# Designing a minibinder for a bacterial GLPGLI family protein

How can a helical binder cover a surface where greasy side chains sit among charged ones? Burying hydrophobic groups is generally favorable, but taking water away from a charge is costly unless a partner replaces it. Our target, a bacterial GLPGLI family protein, poses this problem across a patch made mostly of strands and loops.

Target sequence: MSRKKTFDDGSYVEWVDRETLKYTSGDFSVLVWVDFEPGLFSGGRIIKASSIKNWDAKPAGSPATIDEDIKQDIINKIQQYYKSFKKKYRVEKSSD

Starting binder, 76 residues: SNRELVEAFIRAAEAGDRRRLLRAVADMERAGLSYEFPFSVARQGQRAADRKKVSQRMKDLLDAVARHFYQLRAQQ

Predicted complex (target, then binder):
Amino acid sequence: MSRKKTFDDGSYVEWVDRETLKYTSGDFSVLVWVDFEPGLFSGGRIIKASSIKNWDAKPAGSPATIDEDIKQDIINKIQQYYKSFKKKYRVEKSSD
Amino acid sequence: SNRELVEAFIRAAEAGDRRRLLRAVADMERAGLSYEFPFSVARQGQRAADRKKVSQRMKDLLDAVARHFYQLRAQQ
Repeated sequence: MSRKKTFDDGSYVEWVDRETLKYTSGDFSVLVWVDFEPGLFSGGRIIKASSIKNWDAKPAGSPATIDEDIKQDIINKIQQYYKSFKKKYRVEKSSD
Repeated sequence: SNRELVEAFIRAAEAGDRRRLLRAVADMERAGLSYEFPFSVARQGQRAADRKKVSQRMKDLLDAVARHFYQLRAQQ
């Protein structure tokens, strides 16, 4: 099973720990918390949008804060990642 | 033991006690524990803190701790 999905713009999402994905775009990357929800969802995943606040890696001098538009783009790509593995998911929204 | 180190971290998270939390992180780093389960340990703390209604500032600190453990592991 592939642990990585690369998108047309060269960015990619990869599984790095049981409950963690890493989004990478060039020199920027961020770790995203993805919880597992047992019960009604076979293999269900909960994308913790609140974990997408600041880049974990970035070029020197670049702003650390992830803009809301970029955050939504990352969430959309994680959804595509799970769709490609036929996994159910939902997004837990951040209050930020 | 590693169990005791993790339990001290979880109890500090439950208490919302910043100084105890940072001490527990330092102890786990000295023991090398952070390299094995960086997000799993921090995730347990975050869930425990959620149940105890700790401040958002503490939840943000726990998230930062998880990312710190990841960085330590990624450097090996």

The binder's third and fourth helices face the target's Val16, Leu31 and Trp33, along with its acidic Asp17, Glu19, Asp35 and Asp56. Each candidate makes one or two swaps in the current lead, the best binder so far. All structures and outcomes here are computed predictions, plausible but untested by experiment.

## 1. Arg67→Gln

Arg67, on binder helix 4, forms a salt bridge with target Asp56 and hydrogen-bonds to the target backbone at Leu31 and Ser51. The binder bearing glutamine is predicted to stick worse than the starting design. It has no reliable placement, perhaps because the shorter, neutral side chain cannot replace those links.

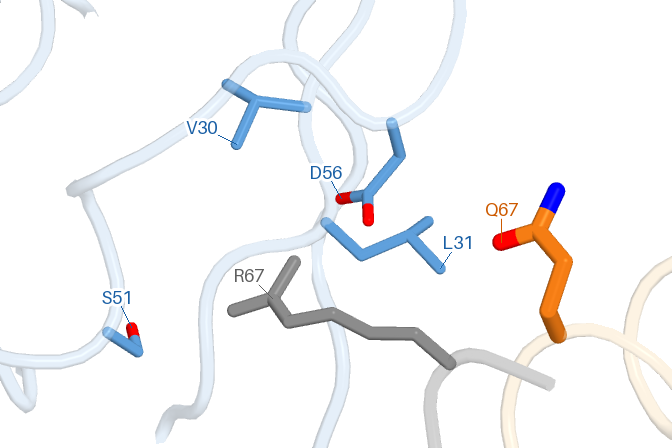
Arg67→Gln near target Val30, Leu31, Ser51 and Asp56, with the old side chain gray, the new one orange and target residues blue. Each close-up shows one of several predicted models, with close polar atoms joined by dashes; the discussion ignores those that don't recur across predictions.

## 2. Pro38→Met

Pro38, on binder helix 3, makes no lasting contact with the target. The predicted effect on binding is strongly favorable, and this candidate becomes the current lead. Methionine makes no lasting contact either, but binder Phe39 now rests against target Trp33, and binder Arg43 takes over from Arg47 in pairing with target Asp35. Removing proline, which disrupts helical hydrogen bonding, may seat these neighbors better.

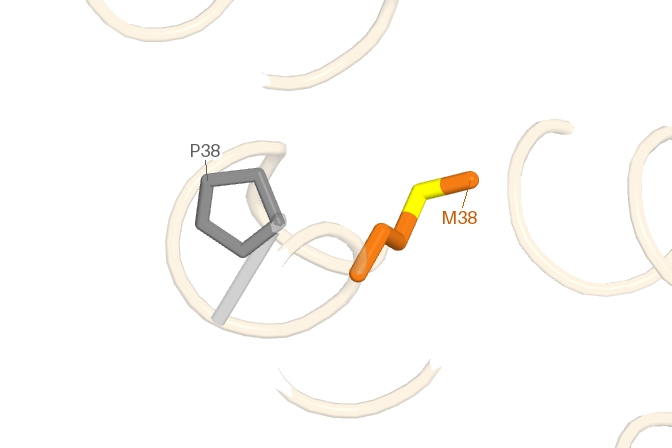
Pro38→Met, with the old binder overlaid on the new pose and no target residue nearby.

## 3. Glu36→Arg and Lys59→Arg

Neither Glu36 on binder helix 3 nor Lys59 on helix 4 consistently touches the target. Predicted affinity stays about level, and the lead stands. Arg36 pairs with target Asp17, Arg59 grazes target Ser95, and binder Arg43 and Arg47 gain salt bridges, while Arg43 loses a hydrogen bond to the backbone of target Glu19. The new ion pairs may only just repay the cost of shedding water.

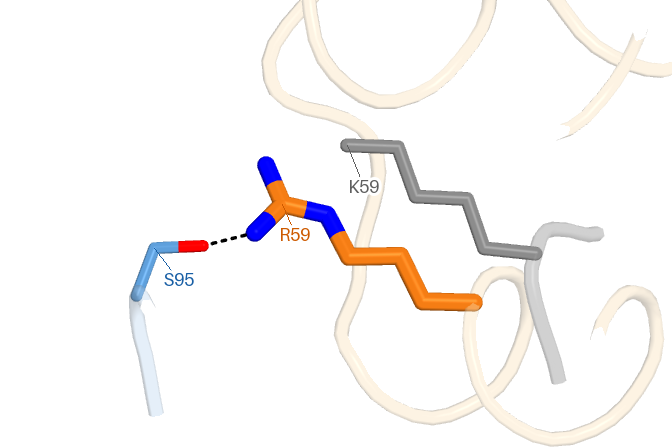
Lys59→Arg beside target Ser95.

## 4. Glu36→Arg

Here binder Glu36, which has no regular target partner, changes alone. The modelled effect on binding is roughly neutral, and the swap is dropped. Binder Arg43 and Arg47 rearrange as before, but Arg36 misses target Asp17, suggesting that this bridge is not dependable.

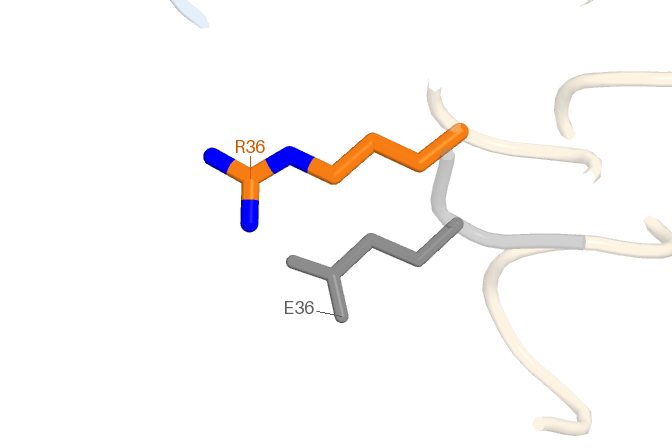
Glu36→Arg, with no target residue in range.

## 5. Gln46→Arg and Tyr70→Phe

Gln46 on binder helix 3 lies against target Trp33, while Tyr70 on helix 4 covers target Val16 and Leu31. The computed verdict is a large loss. The binder sits differently, with Arg46 disengaged and Phe70 against target Leu31, Val32, Trp33 and Ser51. Either the added charge or the missing hydroxyl could be responsible.

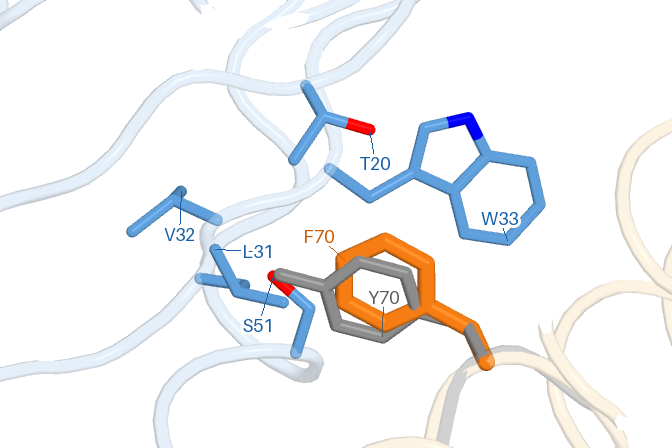
Tyr70→Phe near target Thr20, Leu31, Val32, Trp33 and Ser51, with the old binder overlaid on the new pose.

## 6. Arg43→Met and Arg67→Tyr

Arg43 on binder helix 3 touches target Trp33, pairs with Asp35 and hydrogen-bonds to the Glu19 backbone. Binder Arg67 holds target Asp56, Leu31 and Ser51 and also leans on Trp33. Against the current lead, the predicted outcome is a heavy loss. No convincing complex emerges, plausibly because two positive charges facing acidic partners disappear together.

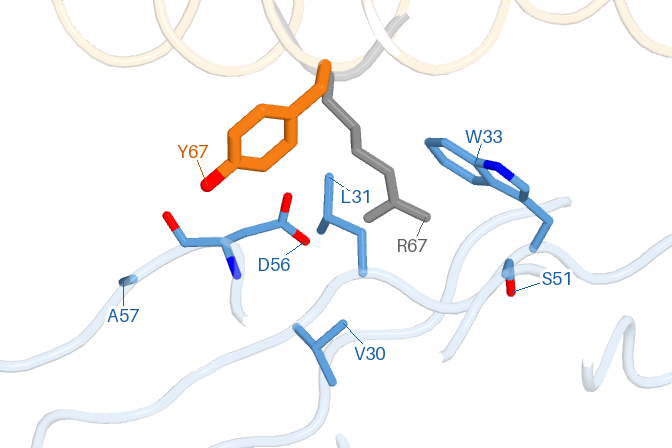
Arg67→Tyr overlaid on the earlier pose, near target Leu31, Trp33, Ser51 and Asp56.

## 7. Arg43→Tyr and Tyr70→Gln

Binder Arg43 engages target Glu19, Trp33 and Asp35, and binder Tyr70 covers target Val16 and Leu31. This candidate is expected to stick far worse than the current lead. Its placement is uncertain. Lost charge pairing and lost aromatic packing are both reasonable explanations, which a double swap cannot separate.

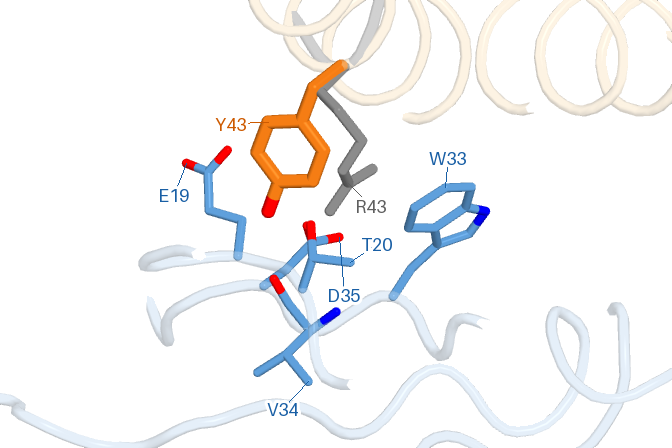
Arg43→Tyr overlaid on the earlier pose, near target Glu19, Thr20, Trp33 and Asp35.

## 8. Tyr70→Trp

Binder Tyr70, resting on target Val16 and Leu31, now changes by itself. The predicted effect is strongly unfavorable. No trustworthy binding arrangement appears. Tryptophan is still aromatic, so its larger ring or its lack of a hydroxyl may be the difficulty.

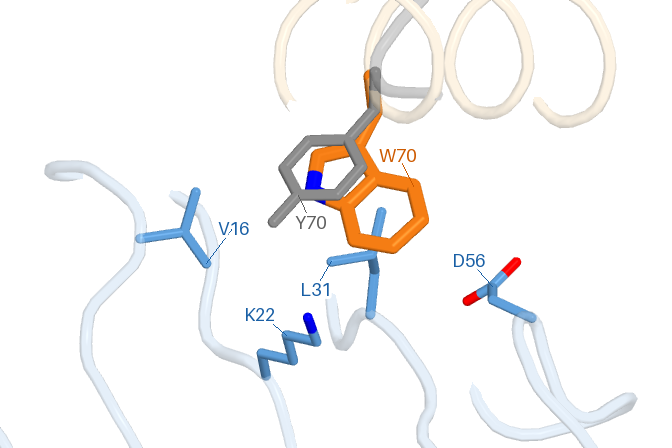
Tyr70→Trp overlaid on the earlier pose, near target Val16, Lys22, Leu31 and Asp56.

## 9. Arg67→Leu

Binder Arg67 combines packing against target Leu31 and Trp33 with polar links to Asp56 and the target backbone. With leucine, predicted affinity falls steeply. As with glutamine and tyrosine here, the binder cannot be placed reliably. Hydrophobic bulk seems no substitute for arginine's reach, charge and hydrogen bonds.

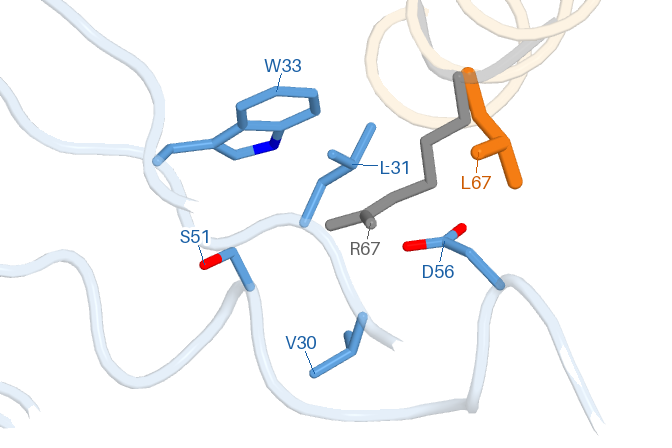
Arg67→Leu overlaid on the earlier pose, near target Leu31, Trp33, Ser51 and Asp56.

## 10. Arg18→Glu

Arg18 lies on binder helix 2, clear of the target. The modelled effect on binding is positive, and Glu18 joins Met38 in the current lead. Glutamate also stays clear, yet binder Arg47 regains its bridge to target Asp35, and binder Arg43 trades its backbone hydrogen bond with target Glu19 for a salt bridge. An altered charge balance within the binder might be acting indirectly.

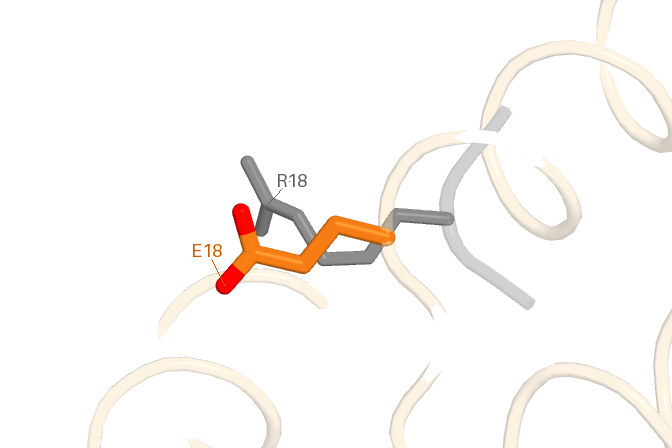
Arg18→Glu, with no target residue close enough to show.

## 11. His68→Tyr

His68, on binder helix 4, has no persistent target contact. The computed verdict is a loss, so histidine stays. Tyrosine finds no partner either, and the contacts leave this result unexplained.

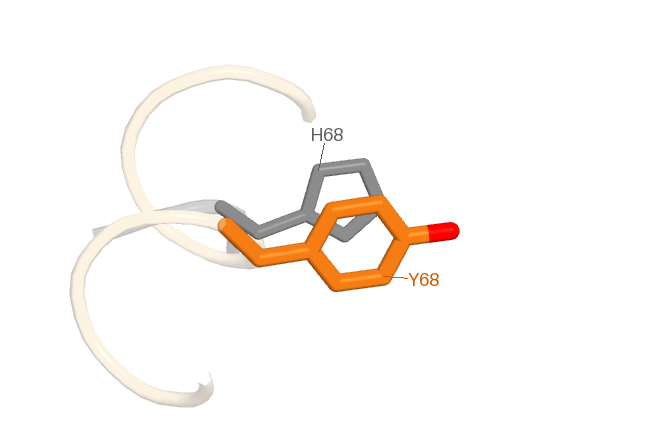
His68→Tyr, with no target residue nearby.

## 12. Asp27→Glu and Phe37→Leu

Asp27 on binder helix 2 and Phe37 on helix 3 both lie outside the interface. Relative to the current lead, the predicted outcome is a gain, and both swaps carry forward. Neither new residue engages the target. The benefit may arise within the binder's fold, and it cannot be assigned to either swap alone.

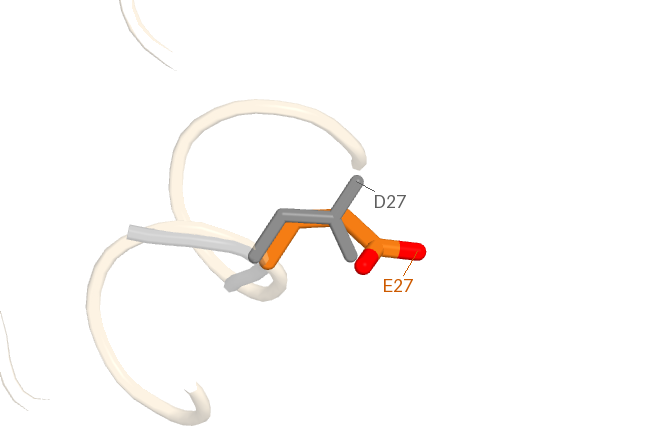
Asp27→Glu, with no target residue in range.

## 13. Asp63→Asn

Asp63, on binder helix 4, hydrogen-bonds to target Trp33. The asparagine version is predicted to hold the target less well than the current lead. The bond survives, and binder Asp60 and Tyr70 even add packing against target Lys53 and Trp33, respectively. A neutral amide may accept the indole's hydrogen bond more weakly than a carboxylate does.

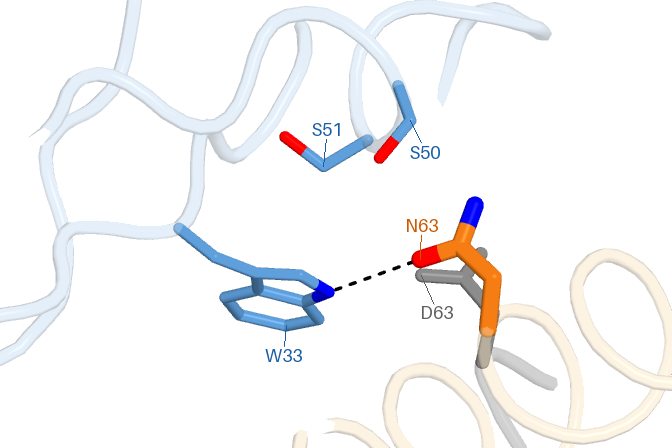
Asp63→Asn near target Trp33, Ser50 and Ser51.

## 14. Phe39→Tyr

Phe39, on binder helix 3, presses against target Trp33. Adding a hydroxyl is predicted to be highly unfavorable. Tyrosine keeps that packing and gains a hydrogen bond to target Thr20, so the contacts alone do not explain the loss. Fitting a polar group here may cost more than the bond returns.

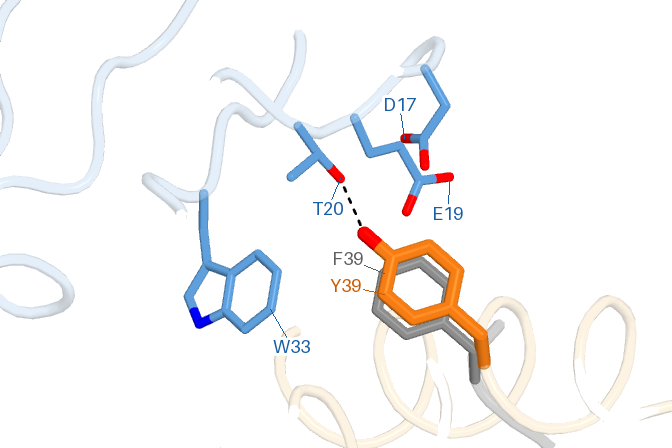
Phe39→Tyr near target Asp17, Glu19, Thr20 and Trp33.

## 15. Arg47→Asn

Arg47, on binder helix 3, forms salt bridges with target Glu19 and Asp35. Computed affinity drops sharply. Asparagine manages only a hydrogen bond to Asp35, while binder Asp50 loses its bridge to target Lys48 and binder Ala66 leaves target Trp33. The long, positive side chain probably steadies the wider interface.

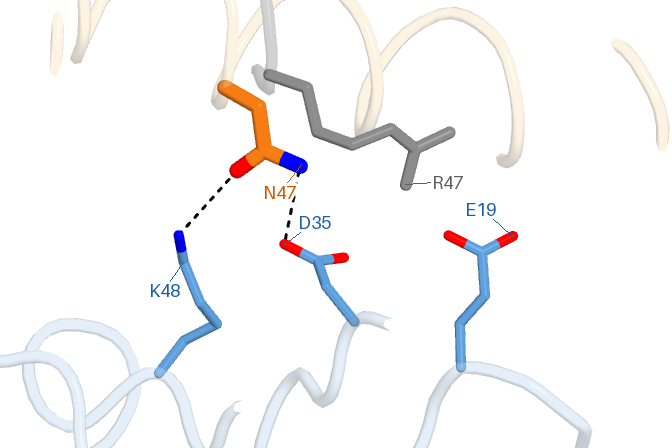
Arg47→Asn near target Glu19, Asp35 and Lys48.

## 16. Gln71→Glu

Gln71, on binder helix 4, just brushes target Asp56. The expected effect on binding is negative, and the lead is unchanged. Glutamate lightly touches target Leu31 instead, perhaps because Asp56 repels its charge.

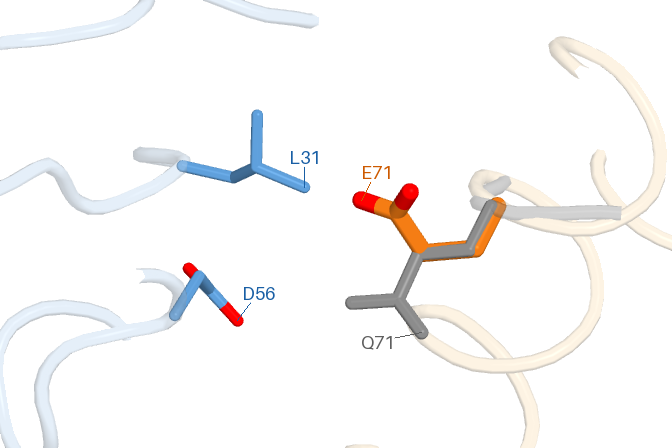
Gln71→Glu near target Leu31 and Asp56.

## What this target wants from a binder

The best design is candidate 12, carrying Arg18→Glu, Asp27→Glu, Phe37→Leu and Pro38→Met. Its interface is modelled with confidence, and it is predicted to bind far better than the start.

Final sequence: SNRELVEAFIRAAEAGDERRLLRAVAEMERAGLSYELMFSVARQGQRAADRKKVSQRMKDLLDAVARHFYQLRAQQ

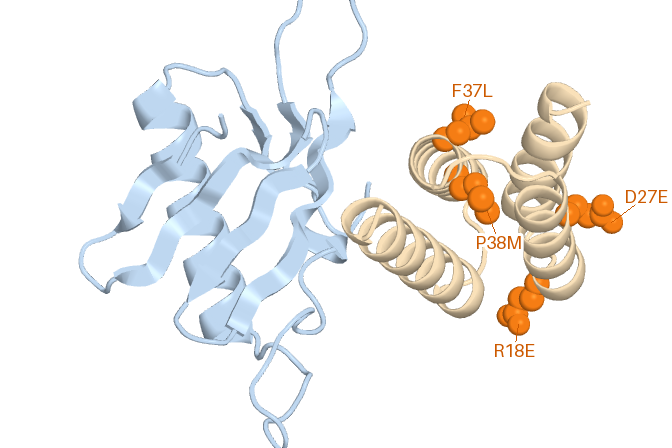
The final complex, with the target pale blue, the binder pale orange and side chains that differ from the start as orange spheres.

None of the retained swaps makes steady contact with the target. The predictions thus favor preserving the binding face while tuning its support, most clearly by replacing the helical proline at binder position 38 with methionine.

On that face, they favor long, positive side chains opposite the target's acids: Arg47 for target Glu19 and Asp35, and Arg67 for target Asp56 and nearby backbone. Binder Arg43 probably belongs with them, although it changes only in double swaps. The hydrophobic patch is best served by binder Phe39 against target Trp33 and binder Tyr70 over target Val16, Thr20 and Leu31, with binder Asp63 accepting the tryptophan's hydrogen bond. Binder Asp50, Asp60 and Arg73 pair with target Lys48, Lys53 and Asp17, respectively, but their importance is untested.

The predictions disfavor neutral replacements at binder positions 47, 63 and 67, a hydroxyl on the ring at 39, tyrosine at 68, tryptophan at 70 and a negative charge at 71. An extra salt bridge or hydrogen bond does not by itself promise better predicted binding.